Target, programmed cell death protein 5: MADEELEALRRQRLAELQAKHGDPGDAAQQEAKHREAEMRNSILAQVLDQSARARLSNLALVKPEKTKAVENYLIQMARYGQLSEKVSEQGLIEILKKVSQQTEKTTTVKFNRRKVMDSDEDDDY

Starting nanobody, numbered sequentially along the chain: QVQLVESGGGLVQAGGTLKLSCAASGSISSILIMAWYRQAPGKQRELVASIFDRDLTKYADSVKGRFTISKDNAENTLYLRMNSLKPEDTAVYYCKAISLYGSDIYDYWGQGTQVTVSS

Predicted starting complex, target first:
């Protein structure tokens, strides 16, 4: 019991030191998330014309999960070399159909080993 | 959910040709993108080629004109035809698949196949 309590105190002290110093791992993680969010927004602005972006913003108010799926579809499309012309509102409607079909077939299954979506960071191990 | 198995690597002389294969199994209908990556000794893993929506392709500048990515949807197999191989192409080649489940993106990797190009 004393050894387990001492170990708990050591863990608590380490967490306090990390919080006080702005743990370099936490700061790097927060900066990476911020850069990822900025990159996502930049990609979406480049990929969608004005009317398509407005439609997606309106969908986000009603169906945020479907919007997230569509955004991820578009971001992958752009990352893998499909960023040549902006997607029109009609093009977005077609993508919505594709995502809806795929989402309905694949919902409810999750991996325990799922990583945060970042296509170039699988190699840290 | 998705399993990837690469094959077709080996030893080849400079200027030679190899064809890599990556068989995909499992929940393959959720796959949006398949790609080949490579990692040379002492270097980071780099994108070689990718294919989106069956026919939209992208290539690294170092392999343009020499490598061709393709996919056989009936066999769910991704290919990389490598022509005019150079010693600099020596690496472990990995197959990658990117799937969309619901609103989430998942990455899947194969175990890799060694390609060695001798001068």
């Amino acid at each position: 019991m004393a050894d387990e309590e001492l170990e708990a105190l050591r863990r608590q002290r380490l967490a306090e030191l990390q919080a006080k110093h702005g743990d370099p791992g936490d700061a790097a993680q927060q900066e990476a998330k911020h850069r990822e969010a900025e990159m996502r927004n930049s990609i979406l602005a480049q990929v969608l014309d004005q009317s398509a972006r407005a439609r997606l913003s309106n969908l986000a108010l009603v169906k945020p999960e479907k919007t997230k799926a569509v955004e991820n579809y578009l971001i992958q499309m752009a990352r893998y070399g499909q960023l040549s012309e902006k997607v029109s509102e009609q093009g977005l409607i077609e993508i919505l159909k594709k995502v809806s079909q795929q989402t309905e077939k694949t919902t409810t299954v999750k991996f325990n080993r799922r990583k945060v979506m970042d296509s170039d960071e699988d190699d840290d191990y | 959910q998705v399993q990837l198995v690469e094959s077709g690597g080996g030893l080849v002389q400079a200027g030679g040709t190899l064809k890599l294969s990556c068989a995909a199994s499992g929940s393959i209908s959720s796959i949006l993108i398949m790609a080949w990556y490579r990692q040379a000794p002492g270097k980071q893993r780099e994108l070689v080629a990718s294919i989106f929506d069956r026919d939209l392709t992208k290539y690294a500048d170092s392999v343009k004109g020499r490598f061709t990515i393709s996919k056989d949807n009936a066999e769910n197999t991704l290919y990389l035809r490598m022509n005019s191989l150079k010693p600099e192409d020596t690496a472990v080649y990995y197959c990658k698949a990117i799937s969309l489940y619901g609103s989430d993106i998942y990455d899947y990797w194969g175990q890799g196949t060694q390609v060695t190009v001798s001068s």

The site was a mostly helical face of the target. Its Tyr80 met the binder's Ile33, Ser50, Lys58 and Ile98 and formed a hydrogen bond with framework Tyr37. Binder Leu32 and Phe52 rested against target Tyr73, while CDR3 reached target Glu65, Lys68, Ala69 and Asn72. Salt bridges joined binder Asp53 to target Lys98 and binder Asp104 to target Lys68. All structures and changes in binding described here were computed, and none was measured in an experiment.

The first mutant changed binder tyrosine 108 to isoleucine, at a CDR3 position with no stable target contact. It underperformed the starting design in silico, and the prediction could not place it reliably on the target. The contacts did not explain this, though the ring may have helped support the loop.

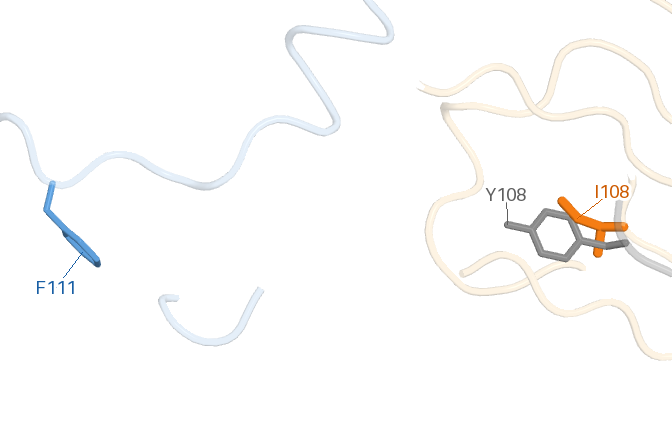
Tyrosine 108 to isoleucine is shown with target Phe111, with the old side chain gray, the new one orange and target residues blue. Only one of the repeated predictions is pictured each time, with dashes for its possible hydrogen bonds; some don't hold up in repeat predictions, and the text doesn't count them.

The next mutant combined two CDR3 swaps, leucine 100 to tryptophan and isoleucine 105 to arginine. Leu100 had grazed target Ala69, Val99 and Gln102, and Ile105 had rested against target Asn72. Predicted affinity was lower, with no dependable binding arrangement. Both replacements were larger and may have crowded the helix, but their effects could not be separated.

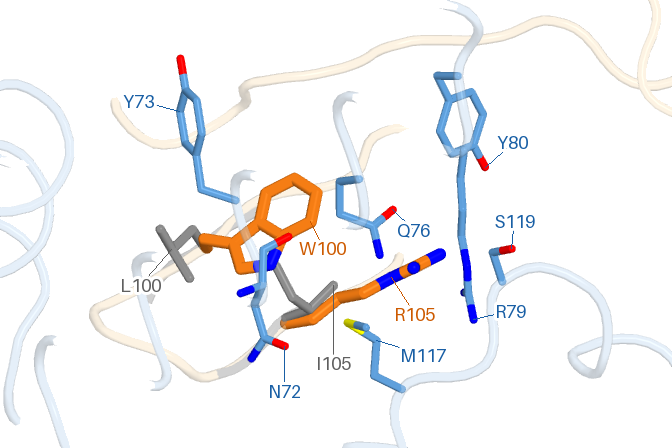
Leucine 100 to tryptophan and isoleucine 105 to arginine are overlaid on the earlier pose near target Asn72, Tyr73, Gln76 and Arg79.

In CDR2, lysine 58 to serine shortened a side chain that had lain against target Tyr80. The swap was predicted to be damaging and left the complex uncertain. Lysine's long hydrocarbon stem can cover part of an aromatic ring, which serine was probably too short to do.

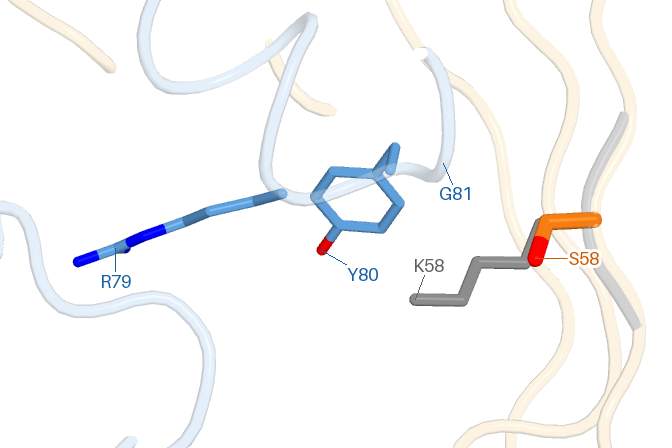
Lysine 58 to serine is overlaid on the earlier pose beside target Arg79, Tyr80 and Gly81.

Isoleucine 105 to tryptophan put a large ring system in place of the binder's contact with target Asn72. This mutant fell behind the current lead, still the starting design, in predicted affinity. No reliable pose emerged. A bulky, largely nonpolar side chain may have fitted poorly against this polar stretch of helix.

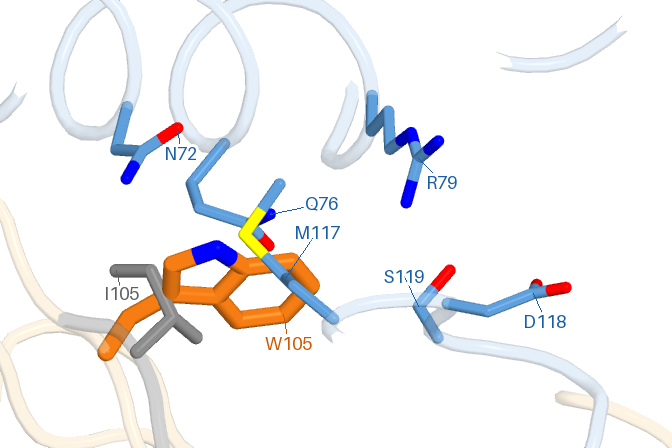
Isoleucine 105 to tryptophan is overlaid on the earlier pose near target Asn72, Gln76 and Arg79.

Tyrosine 108 to leucine returned to the binder position that had no steady partner on the target. The mutant underperformed in silico and could not be positioned with confidence. Since neither aliphatic replacement had matched tyrosine, its ring or hydroxyl plausibly served the nanobody's own structure.

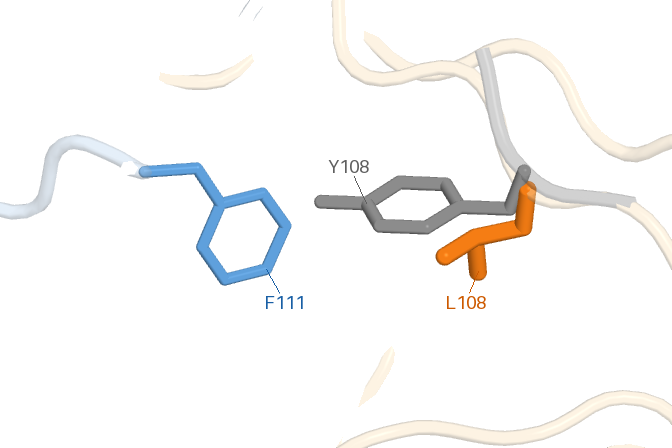
Tyrosine 108 to leucine is overlaid on the earlier pose with target Phe111.

Two neighboring CDR3 residues were then changed together, leucine 100 to alanine and tyrosine 101 to aspartate. The leucine had lightly contacted target Ala69, Val99 and Gln102, and the tyrosine had leaned on target Thr106. The pair was predicted to be damaging, and the binding mode was unresolved. Lost nonpolar surface or the added charge could have been responsible, and neither swap was tested alone.

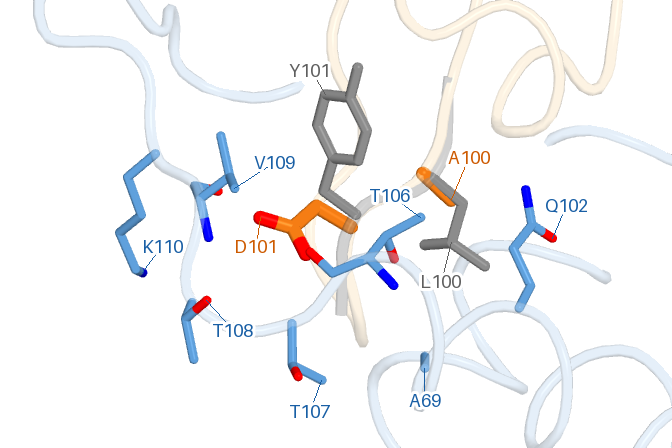
Leucine 100 to alanine and tyrosine 101 to aspartate are overlaid on the earlier pose near target Ala69, Gln102 and Thr106.

Another CDR3 mutant paired isoleucine 98 to threonine with isoleucine 105 to histidine, at residues that had touched target Tyr80 and Asn72, respectively. The combination was predicted to be tolerated, scoring about level with the current lead, and was not carried forward.

The pose shifted. Thr98 stayed against target Tyr80 and added a hydrogen bond to it, while His105 met target Gln76 and hydrogen-bonded to Arg79. Binder Ala35, Leu47 and Ser50 also gained contacts with Tyr80. However, binder Tyr37 lost its hydrogen bond to that residue, and binder Ser103 lost its hold on target Ala69 and Asn72. The gains and losses appeared to cancel.

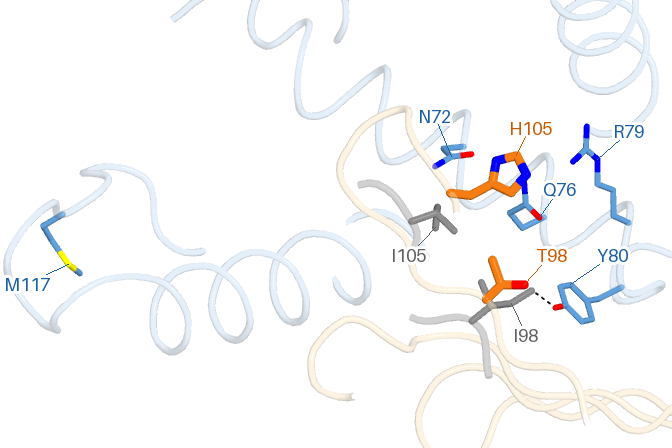
Isoleucine 98 to threonine and isoleucine 105 to histidine are shown with target Asn72, Gln76, Arg79 and Tyr80.

Leucine 100 to arginine altered only the binder residue that brushed target Ala69, Val99 and Gln102. Predicted affinity dropped, and no trustworthy complex was obtained. A long, charged side chain was probably a poor match for a patch lined partly by alanine and valine.

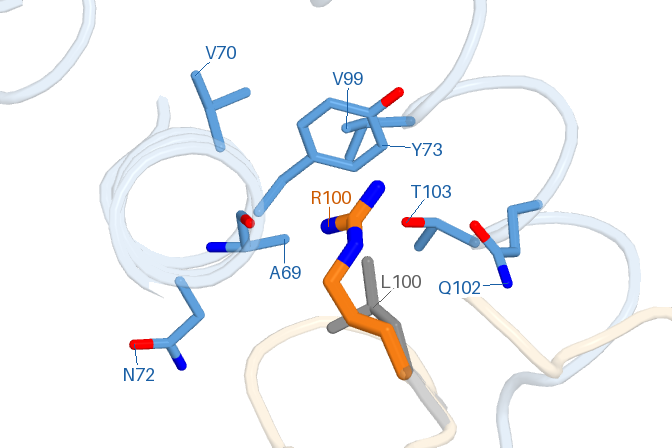
Leucine 100 to arginine is overlaid on the earlier pose among target Ala69, Tyr73, Val99 and Gln102.

Tyrosine 101 to serine removed the CDR3 ring that had rested on target Thr106. This mutant underperformed the current lead in silico, with its placement left in doubt. As in the aspartate-containing mutant, a small polar residue had replaced an aromatic one, possibly costing either contact area or loop support.

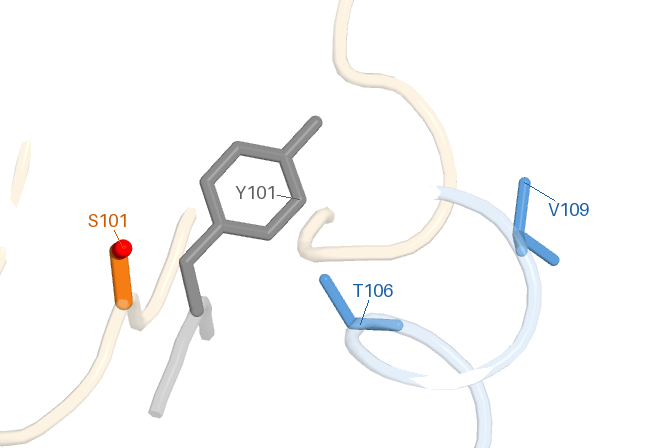
Tyrosine 101 to serine is shown with target Thr106 and Val109.

In CDR1, serine 30 to histidine changed a residue whose backbone hydrogen-bonded to target Gln102. The swap was predicted to be damaging, and the model did not settle on a pose. Histidine could in principle make the same backbone bond, so its ring may instead have crowded the site or disturbed the loop.

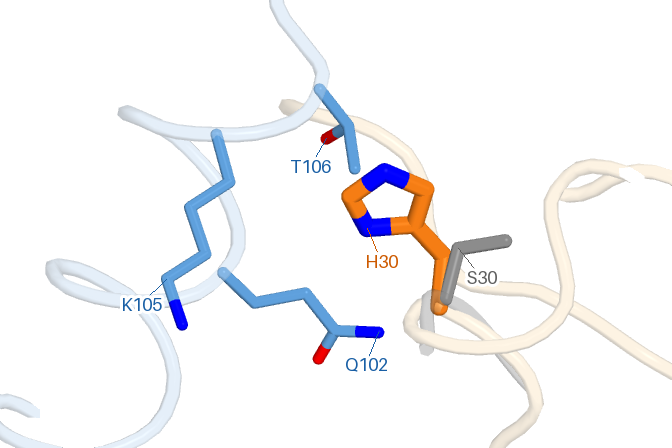
Serine 30 to histidine is overlaid on the earlier pose near target Gln102, Lys105 and Thr106.

Isoleucine 105 to threonine made the binder residue against target Asn72 smaller and more polar. Predicted affinity was higher, and this mutant became the current lead.

Thr105 itself only grazed target Gln76. The new contacts lay elsewhere: binder Leu47 met target Tyr80, binder Ser50 hydrogen-bonded to the Tyr80 backbone, and binder Leu56 reached target Met77. A compact polar residue may have let the nanobody seat better. That would fit the poor prediction for tryptophan here, although the histidine and arginine mutants had carried second swaps and were harder to read.

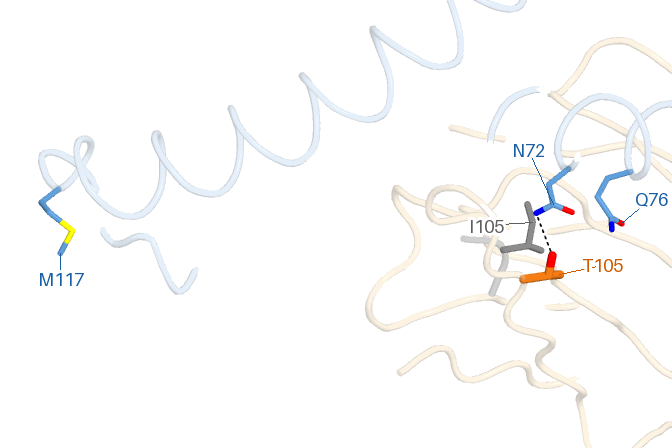
Isoleucine 105 to threonine is shown with target Asn72 and Gln76.

On that background, leucine 32 to isoleucine in CDR1 was combined with leucine 56 to arginine in CDR2. Leu32 had touched target Tyr73, and Leu56 had lain against target Met77 and Gly81. The mutant outperformed the current lead in silico, so both swaps were kept.

Ile32 retained Tyr73 and also reached target Gln102, while Arg56 made only slight contact with target Gln82. Binder Ser29 gained a backbone hydrogen bond to Gln102, and binder Ile98 met target Gln76. Binder Phe52 exchanged Gln76 for Gln82, and the hydrogen bonds from binder Ser50 and Thr57 to the target backbone disappeared. A better fit for CDR1 or a more polar edge on CDR2 could have helped, but neither swap could be credited alone.

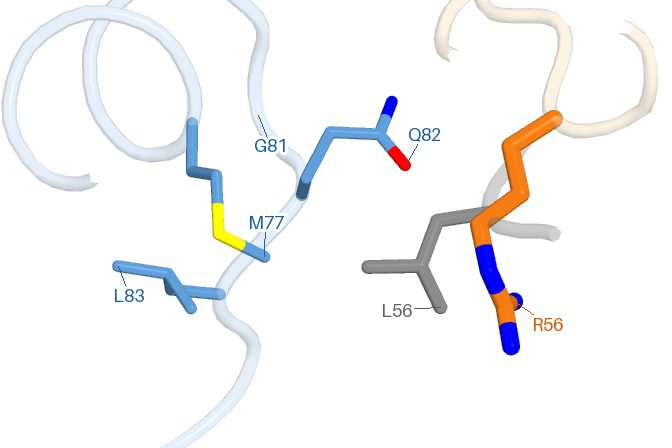
Leucine 56 to arginine is shown with target Met77, Gly81, Gln82 and Leu83.

Leucine 100 to isoleucine moved the branch point of a binder side chain that now contacted target Gln102. Despite the similar chemistry, the swap was predicted to be severely damaging, and it was dropped.

Ile100 lay against target Ala69, Asn72 and Tyr73 instead. Binder Thr105 gained contact with target Gln76 but lost Asn72, binder Ser103 left target Ala69, and the salt bridge from binder Asp104 to target Lys68 broke. Branching next to the backbone probably displaced the loop. Together with the other mutants at this position, this suggested a need for leucine's particular shape as well as its nonpolar character.

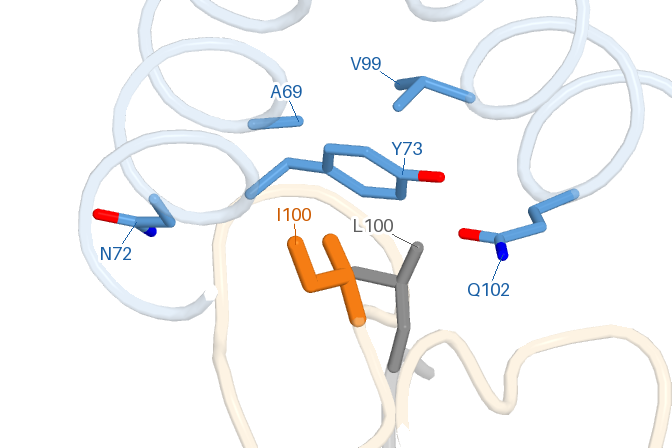
Leucine 100 to isoleucine is shown among target Ala69, Asn72, Tyr73, Val99 and Gln102.

Phenylalanine 52 to asparagine replaced a CDR2 ring that had touched target Tyr73, Met77 and Gln82. This swap was predicted to be advantageous, and the mutant took over as the current lead.

Asn52 kept contact with Met77 and Gln82 and added a hydrogen bond to the latter, as did binder Ser50. Binder Ile32 and Ile33 both reached Met77. The smaller amide seemed to give Gln82 a polar partner while making room for the isoleucines. Binder Tyr101 lost its contact with target Thr106, suggesting that this contact was not essential in the new background.

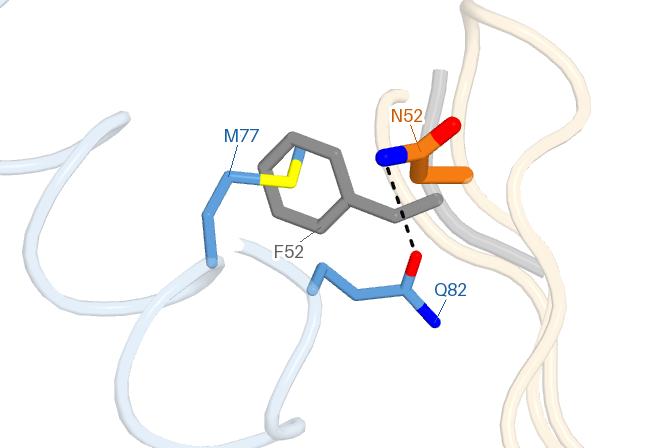
Phenylalanine 52 to asparagine is shown with target Met77 and Gln82, with the old binder overlaid on the new pose.

Serine 50 to tyrosine in CDR2 was then paired with glycine 102 to methionine in CDR3. Ser50 had hydrogen-bonded to target Gln82, and Gly102 had only skimmed target Ala69 and Thr103. Predicted affinity was far lower, and no credible pose was found. Tyrosine may have overfilled the space near Gln82, or methionine may have restricted a turn that needed glycine, but the pairing left the cause open.

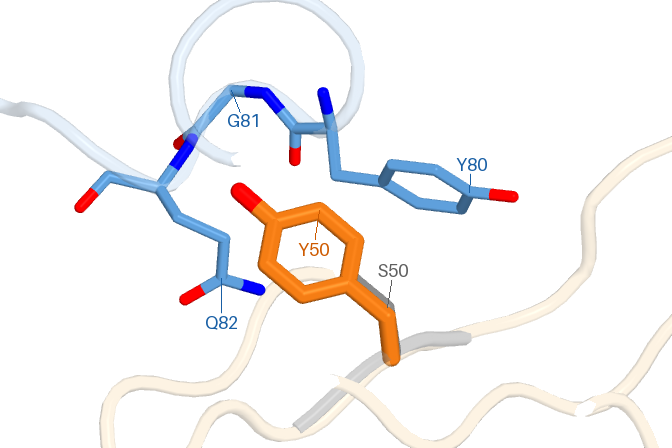
Serine 50 to tyrosine is overlaid on the earlier pose beside target Tyr80, Gly81 and Gln82.

The best design overall carried four swaps: leucine 32 to isoleucine, phenylalanine 52 to asparagine, leucine 56 to arginine and isoleucine 105 to threonine. It far outperformed the starting nanobody in silico, and its interface was predicted with confidence.

Final sequence: QVQLVESGGGLVQAGGTLKLSCAASGSISSIIIMAWYRQAPGKQRELVASINDRDRTKYADSVKGRFTISKDNAENTLYLRMNSLKPEDTAVYYCKAISLYGSDTYDYWGQGTQVTVSS

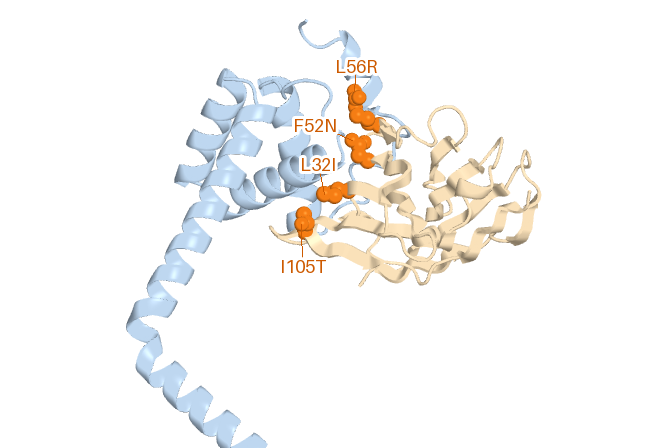
The whole final complex is shown with the target pale blue, the binder pale orange and the side chains that differ from the start as orange spheres.

The predictions favored a nonpolar center with polar edges. In the final complex, target Tyr80 was surrounded by binder Ile33, Tyr37, Leu47 and Ile98, with hydrogen bonds from Tyr37 and Lys96. Binder Ile32 covered target Tyr73 and Met77, and binder Leu100 fitted against target Ala69, Tyr73 and Val99.

Around that center, compact polar side chains were favored: binder Ser50 and Asn52 for target Gln82, Thr105 for target Asn72 and Gln76, and Ser103 for target Glu65. Binder Arg56 reached target Gln82 and Ser84, though its separate value was untested. Opposite charges completed the rim, with binder Asp53, Arg54 and Asp104 facing target Lys98, Glu94 and Lys68, respectively.

The predictions argued against replacing binder Leu100, even with isoleucine, and against bulky rings such as tryptophan at 105 or histidine at 30. They also disfavored shortening Lys58, trading Tyr101 or Tyr108 for smaller residues, and enlarging Ser50 and Gly102 together.